# A minibinder against a Streptomyces O-methyltransferase

The binder covered a largely hydrophobic surface where a helix lies beside a β-strand, with charged residues around the rim. That surface belongs to an O-methyltransferase from an unclassified Streptomyces, and the sequence used may be just one domain of the enzyme.

Target sequence: MSISGTDAYAKELHLPPLVERALAAARAHGFPYSCRPEQGRLLHALAGGAETLIGETGTGCGVGLAWLAEGARAGVRLVSVERDPQRARVAAEVFADRPEVEVLCGDWRRIEERGPYDLLVLDGGGTAKTEDDSPPIRPGSSPRPAAS

Starting binder, 72 residues: QEVDFLRLPLDRGDGRRLMIDLESIDTWERLYRFAKSSSFRRYVKNSEDYEEIIEDVRALYEEAREEEEEAQ

The predicted pose of the binder on its target:
Amino acid sequence: MSISGTDAYAKELHLPPLVERALAAARAHGFPYSCRPEQGRLLHALAGGAETLIGETGTGCGVGLAWLAEGARAGVRLVSVERDPQRARVAAEVFADRPEVEVLCGDWRRIEERGPYDLLVLDGGGTAKTEDDSPPIRPGSSPRPAAS
Amino acid sequence: QEVDFLRLPLDRGDGRRLMIDLESIDTWERLYRFAKSSSFRRYVKNSEDYEEIIEDVRALYEEAREEEEEAQ
Repeated sequence: MSISGTDAYAKELHLPPLVERALAAARAHGFPYSCRPEQGRLLHALAGGAETLIGETGTGCGVGLAWLAEGARAGVRLVSVERDPQRARVAAEVFADRPEVEVLCGDWRRIEERGPYDLLVLDGGGTAKTEDDSPPIRPGSSPRPAAS
Repeated sequence: QEVDFLRLPLDRGDGRRLMIDLESIDTWERLYRFAKSSSFRRYVKNSEDYEEIIEDVRALYEEAREEEEEAQ
């Protein structure tokens, strides 16, 4: 059954607490395009392999970021970029008590203000990706750009 | 294009420089092949978690393939 990412959680049990918090925020904000539970479980597992820094573009209301944060090792930082200011504020509130998590508002290229990333997840906005195929981040290129 | 995101395999043991694009069919195909590998199976220590992830990735790959066929 093909349903929106946020609605895909309707029958999910035993979600990590931070994921439940982000999901509640997505529902309250009316955001239907959250990271699906199948994707989230994979991200959670992959996050456990990162030693220092995890990045995400396309924060939404924070569901994918919550999966990553729950899977990350102690001491690992997480950075996510959301272009919509209202969604960025919603997501930042979800993580207000998680100092390892930083939500940036702006163009996806802001992800380059940090780095290098051990894991980088691209879940960028469809409209911008559809009209512009410019690469987000390349191997060998430093994701540590000069200060923005 | 910048859709070739799995050049740095997880089986090096640290996940460094792994880039995934959740909107890319090529990413899901490569993730599915990687998830079936013995390296990923050893990376995910709990076998119940591994089997759940494999089924999830398979379903996501199948869905992405169907969506691409509909767009053609």

In the starting design, the binder's strand at positions 18 to 21 paired with the target's strand from L119 to L122 through backbone hydrogen bonds, while binder L18 and I20 rested against target L46. The binder's helices covered the target's helix from E38 to G49, with acidic side chains facing target R36 and R41. All structures here were computed, and every change in binding is a prediction rather than a measurement.

Each mutant was made from, and compared with, the best design up to that point, called the parent sequence.

## 1. Position 20

Replacing I with L at position 20 was predicted to leave binding about the same. In the shifted pose, leucine kept the backbone hydrogen bonds to target L120 and L122 but lost isoleucine's contact with target L46. Binder I53 meanwhile settled against target A45, which may have compensated. The parent sequence was kept.

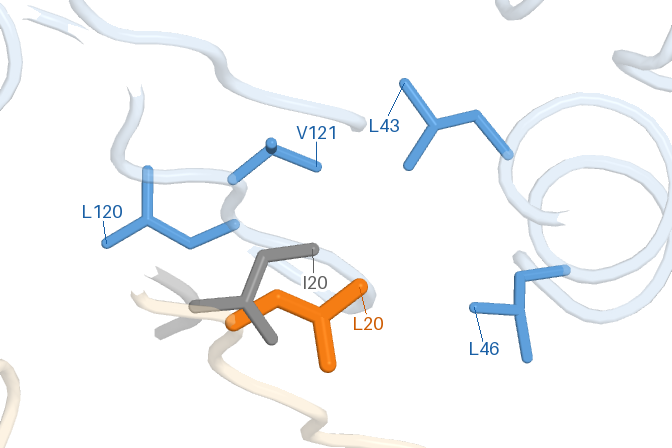
I to L at position 20 near target L43, L46, L120 and V121, with the old side chain gray, the new one orange and target residues blue. Each close-up shows one of several predicted models, with close polar atoms joined by dashes; a bond that most other predictions lack is treated as absent in the text.

## 2. Position 16

The mutant with R to G at position 16 was about as likely to bind as the parent sequence, by the model, and was not kept. The arginine had reached from a loop to form a salt bridge with target E51, whereas glycine only grazed target D118. That ion pair apparently contributed little.

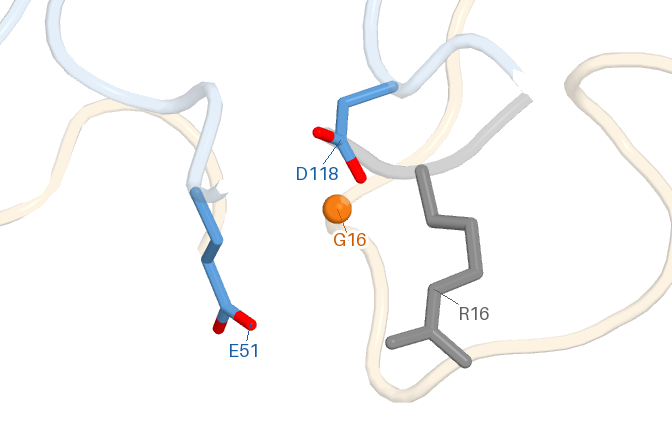
R to G at position 16, with target E51 and D118.

## 3. Position 52

E to Q at position 52 was expected neither to help nor to hurt. The glutamate, in the binder's third helix, had lain against target R41 and formed a salt bridge with it. Neutral glutamine made no lasting contact, but as the binder moved, its L22 found target L43 and its I53 found target A45. The parent sequence stood.

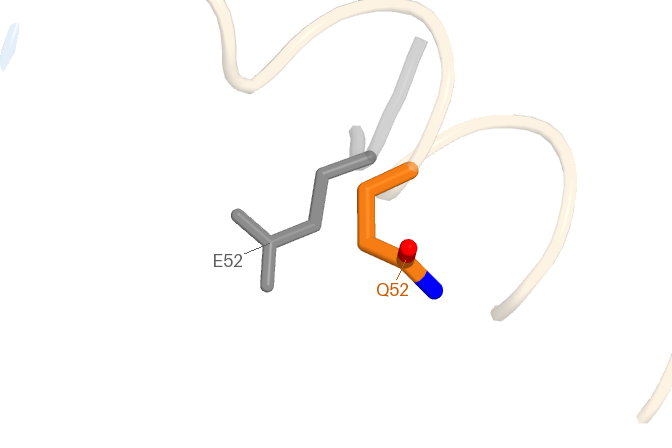
E to Q at position 52, with no target residue near enough to be shown.

## 4. Positions 1, 7 and 18

This mutant combined Q to Y at position 1, R to L at position 7 and L to K at position 18. It was predicted to bind worse and was discarded. The model could not place it reliably, so its contacts are unknown. Of the original residues, only L18 had held the target steadily, pairing with its strand and touching its L46 and L119. A charge among those leucines is the likeliest culprit, although the lysine was not tested alone.

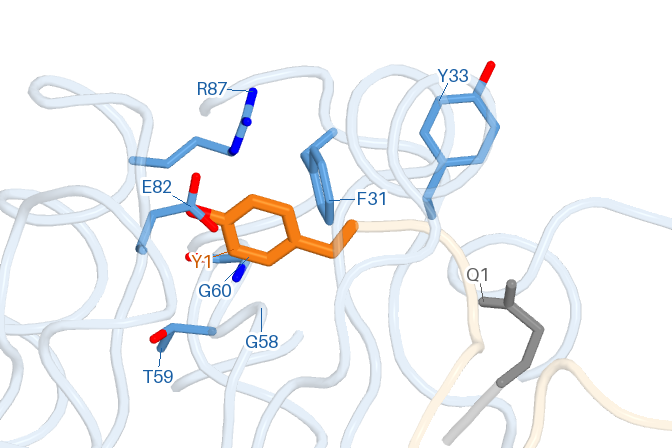
Q to Y at position 1, laid onto the earlier pose, near target F31, Y33, E82 and R87.

## 5. Position 16

With R to Y at position 16, predicted binding was essentially unchanged, and the parent sequence remained. The salt bridge to target E51 gave way to ring contact with target L120, while binder Y43 slipped off target L46. Since glycine had done equally well, this loop position seemed indifferent to both size and charge.

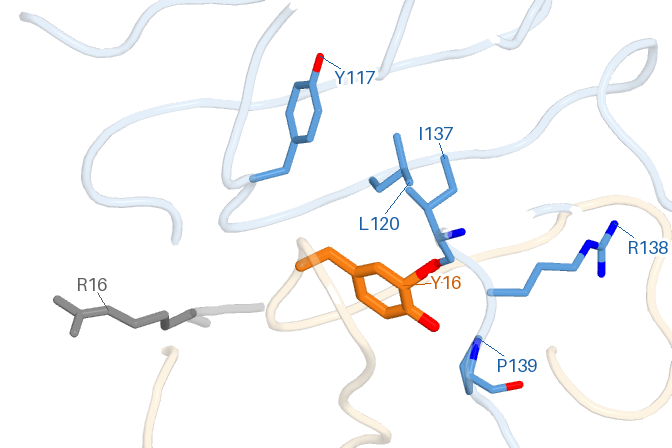
R to Y at position 16, with target Y117, L120, I137, R138 and P139.

## 6. Positions 21, 56 and 60

Together, D to Y at position 21, D to P at position 56 and L to M at position 60 made no clear difference to predicted binding. Tyrosine leaned on target L122 as aspartate had. In the third helix, proline gave up the salt bridge to target R41 and the contact with target E38, and methionine lost leucine's hold on target E38 and Q39. New contacts from binder I25 to target Q39 and binder W28 to target E38 may have offset these losses. None of the replacements was kept.

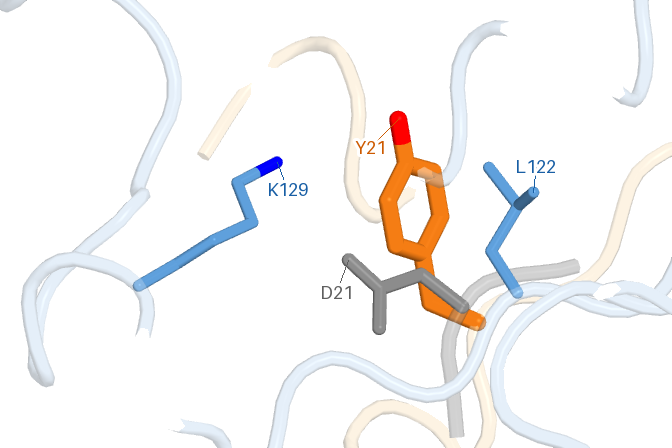
D to Y at position 21, with target L122 and K129.

## 7. Position 21

D to W at position 21 was predicted to bind about as tightly as the parent sequence and was set aside. The large indole kept the contact with target L122 and also reached target S134, P135 and I137, while binder E52 came away from target R41. Covering more surface on this side of the strand brought no net gain.

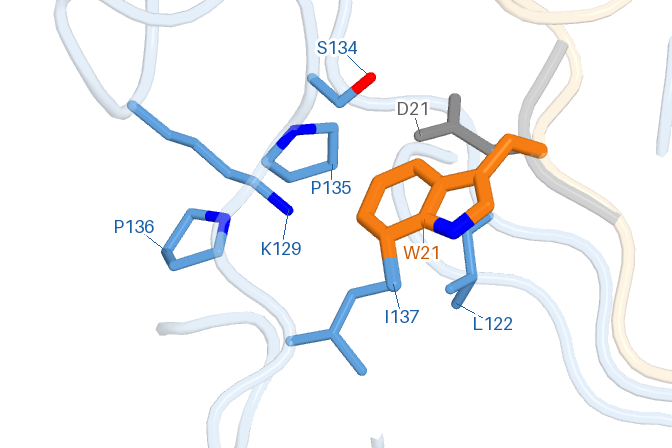
D to W at position 21, with target L122, S134, P135 and I137.

## 8. Position 52

By the model, E to A at position 52 left the likelihood of binding much as it was. Like glutamine, alanine lost the salt bridge to target R41 and made no persistent contact. The binder resettled with its F34 on target L42 in place of its W28. Both results suggested that this salt bridge was dispensable. The parent sequence was retained.

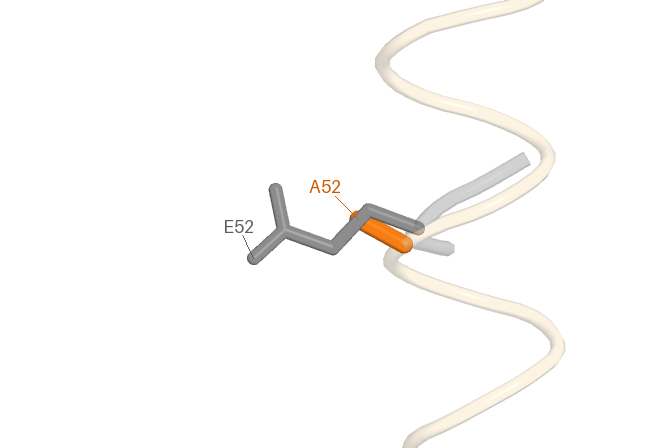
E to A at position 52, with no target residue within drawing range.

## 9. Position 10

L to I at position 10 was expected to have little effect and was not adopted. Neither side chain engaged the target consistently from this loop. Binder W28 and V57 nevertheless left target L42, and binder L22 met target L43. That such a mild replacement rearranged distant contacts suggested some play in the modelled pose.

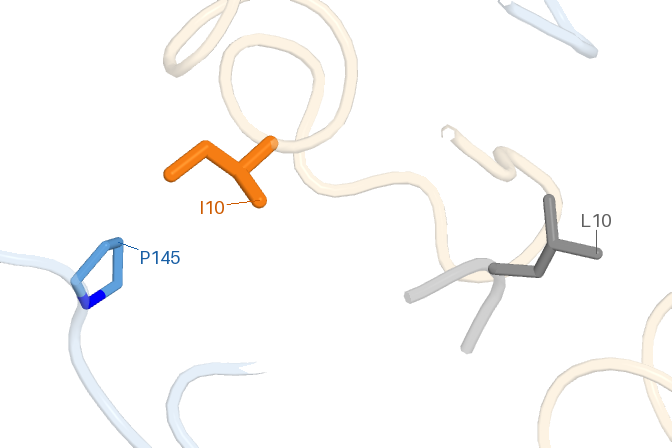
L to I at position 10, with target P145.

## 10. Position 7

The mutant carrying R to A at position 7 was predicted to bind no better and no worse. This loop residue had no stable partner on the target before or after, although binder R17 came to rest on target Y117. The arginine was apparently unnecessary, but it stayed in the parent sequence.

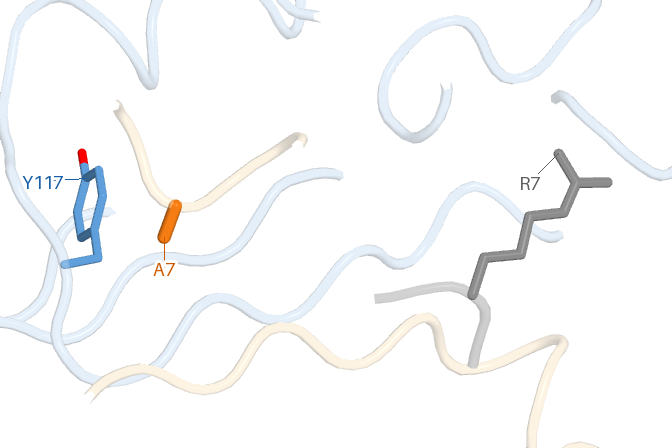
R to A at position 7, with target Y117.

## 11. Position 18

L to M at position 18 neither boosted nor diminished predicted binding, so leucine stayed. Methionine preserved the backbone hydrogen bonds to target D118 and L120 and the contact with target L119, though not that with target L46. A flexible hydrophobic side chain evidently suited this site, in keeping with the earlier suspicion about lysine.

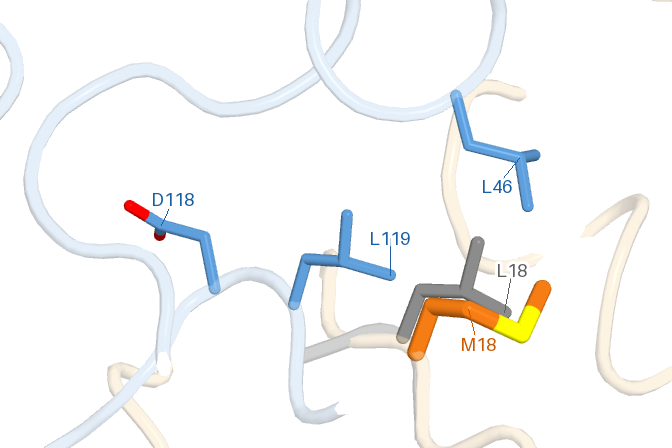
L to M at position 18, with target L46, D118 and L119.

## 12. Positions 2, 20 and 31

E to D at position 2, I to R at position 20 and L to F at position 31 gave a mutant predicted to bind more weakly, and it was dropped. No trustworthy binding mode emerged. Binder E2 had made no regular contact and L31 had only brushed target L42, but I20 had sat against target L46 in the paired strand. Arginine would be costly to bury there, though the bulkier phenylalanine could also have contributed.

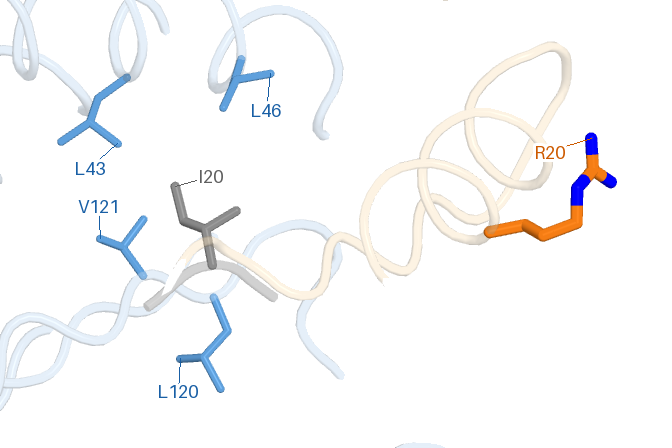
I to R at position 20, laid onto the earlier pose, among target L43, L46, L120 and V121.

## 13. Position 49

D to E at position 49 was predicted to bind far better. The aspartate, in the third helix, had made no sustained contact. Glutamate hydrogen-bonded to target H44 and to the backbone of target A45, and also lay against that alanine. Its extra methylene probably supplied the reach that aspartate lacked.

The pose adjusted too. Binder L22 met target L43, the backbone of binder I25 hydrogen-bonded to target Q39, and binder E52 lost its salt bridge to target R41. Those changes had also appeared in neutral mutants, which points to the glutamate's own contacts as the source of the gain. This mutant became the parent sequence.

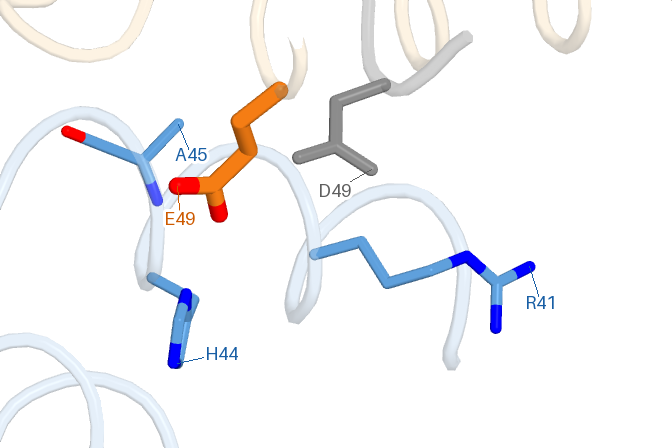
D to E at position 49, with target R41, H44 and A45.

## 14. Positions 23, 26 and 43

The next mutant carried E to D at position 23, D to A at position 26 and Y to L at position 43. It was predicted to bind far worse and was rejected. Binder D23 gained a salt bridge to target K129 and a hydrogen bond to the backbone of target G124, but sat near the like charge of target D123. Alanine at position 26 lost only glancing contacts.

Leucine at position 43, in the second helix, still touched target L46 but lacked tyrosine's contact with target G49 and its hydrogen bond to the backbone of target D118. Either charge repulsion or the missing ring could have been responsible.

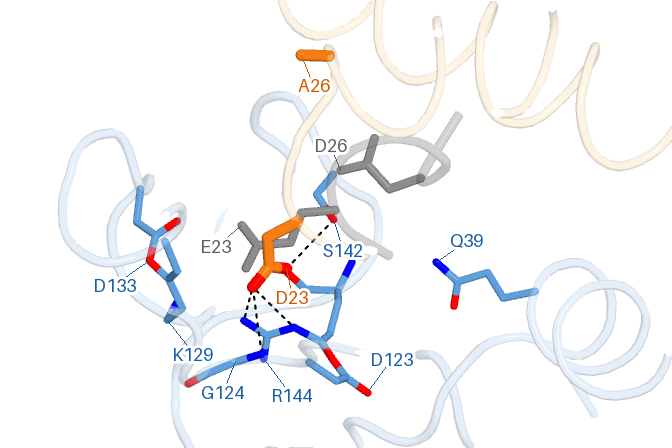
E to D at position 23 and D to A at position 26, with target Q39, D123, G124 and K129.

## 15. Position 60

L to Y at position 60 was expected to hurt greatly, and leucine was retained. It had rested on target E38, whereas tyrosine lay against target R41. In the altered pose, binder E49 lost its hydrogen bond to the backbone of target A45. The larger ring may have displaced the third helix, weakening the anchor farther along it.

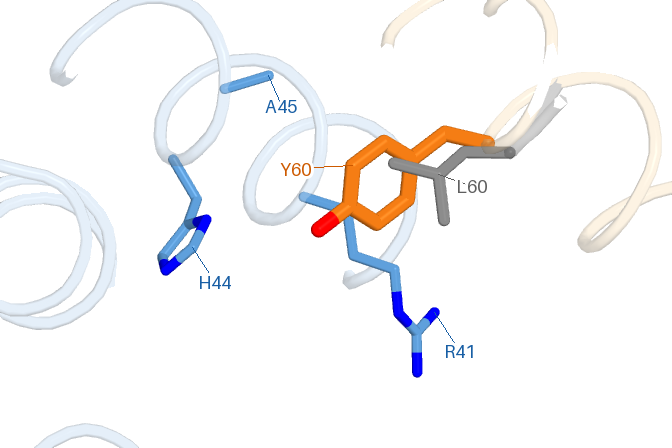
L to Y at position 60, with target R41, H44 and A45.

## 16. Positions 1, 2 and 20

Q to N at position 1, E to I at position 2 and I to L at position 20 were together predicted to diminish binding sharply. The first two positions stayed free of lasting contacts. Leucine kept the strand pairing but lost isoleucine's contacts with target L46 and V121, and binder I25 and W28 came away from target Q39 and E38.

The same leucine had been neutral in the starting design. The newer pose may have depended more on isoleucine's branched shape, or the terminal replacements may have mattered in ways the contacts did not reveal. The parent sequence was unchanged.

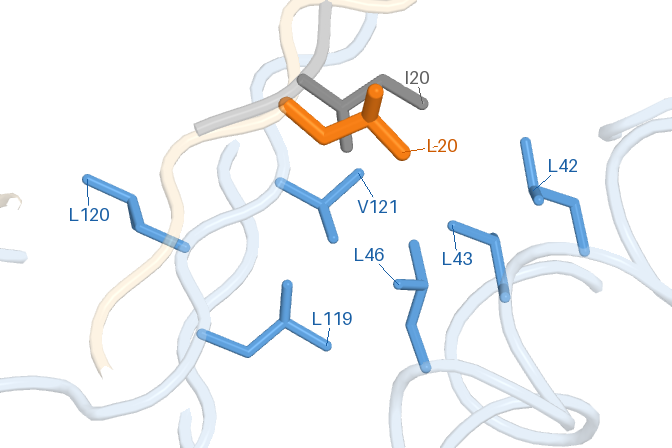
I to L at position 20, with target L43, L46, L119, L120 and V121.

## 17. Positions 7, 43 and 49

With R to P at position 7, Y to A at position 43 and E to N at position 49, the mutant was much less likely to bind, by the model, and was not pursued. Position 7 remained uninvolved. Alanine lost tyrosine's contacts with target L46, G49 and D118, while asparagine merely skimmed target H44, without glutamate's hydrogen bonds. This fitted a need for length at position 49 and bulk at position 43, but their effects could not be separated.

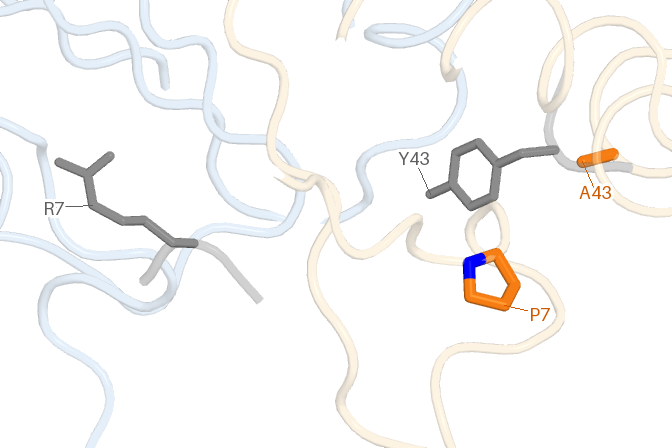
Y to A at position 43 and R to P at position 7, with no target residue close enough to appear.

## 18. Positions 23, 43 and 45

E to G at position 23, Y to F at position 43 and K to R at position 45 were predicted to boost binding, and all were kept. Phenylalanine gave up the hydrogen bond to the backbone of target D118, but held on to target L46 and G49 and added target A50 and L119. Losing the hydroxyl may have let the ring settle into this nonpolar patch.

Glycine shed only faint contacts with target G124 and K129 and removed an acid from the neighbourhood of target D123. Arginine lost lysine's contact with target G49 and lay near the like charge of target R73, which offers no obvious benefit. No replacement could be credited individually.

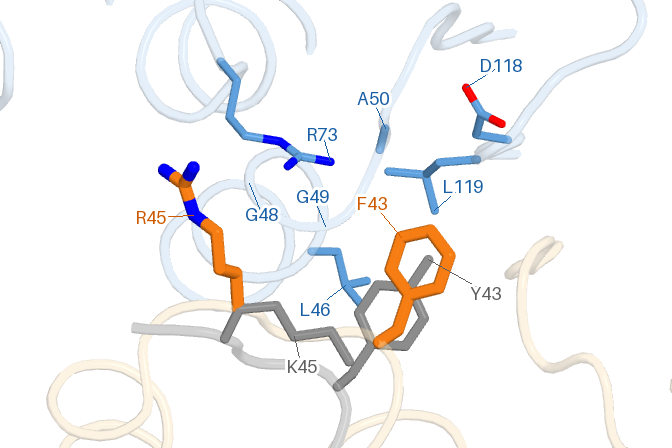
Y to F at position 43 and K to R at position 45, with target L46, G49, A50, R73 and L119.

## The final design

The best design overall carried D to E at position 49, E to G at position 23, Y to F at position 43 and K to R at position 45. It was predicted to bind far better than the starting design, and its interface was modelled with confidence.

Final sequence: QEVDFLRLPLDRGDGRRLMIDLGSIDTWERLYRFAKSSSFRRFVRNSEEYEEIIEDVRALYEEAREEEEEAQ

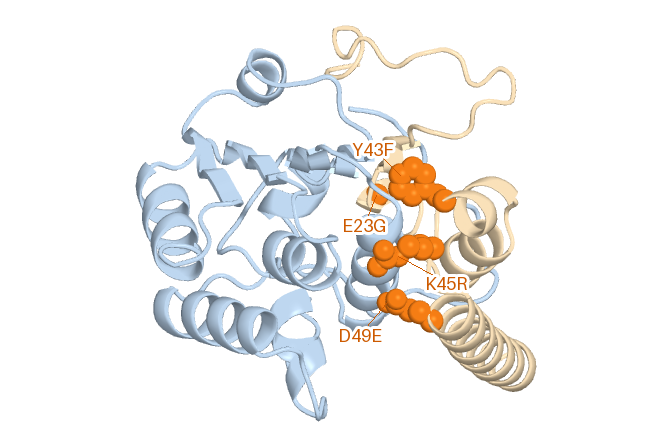
The final complex, with the target pale blue, the binder pale orange and the side chains that differ from the start as orange spheres.

## What this target wants

The predictions favored a binder strand paired with target D118 to L122, with hydrophobic side chains facing target L43, L46, L119 and V121. That meant leucine or methionine at binder position 18, isoleucine as the safer choice at 20, and leucine at 22. Mutants with a positive charge at 18 or 20 were predicted to bind worse, though each carried other replacements.

Along the target's helix, the clearest preference was for glutamate at binder position 49, long enough to reach target H44 and A45. An aromatic ring at 43, over target L46 and G49, also appeared favored, since the mutants with leucine or alanine there fared poorly. At 60, the predictions favored leucine against target E38 and argued against tyrosine. More tentatively, they favored keeping an acid at 23 away from target D123.

The salt bridges from binder positions 16 and 52, and extra bulk at 21, made little predicted difference in the starting design. The model favored hydrophobic cover of the target's helix and strand, held by backbone pairing and a well-placed glutamate.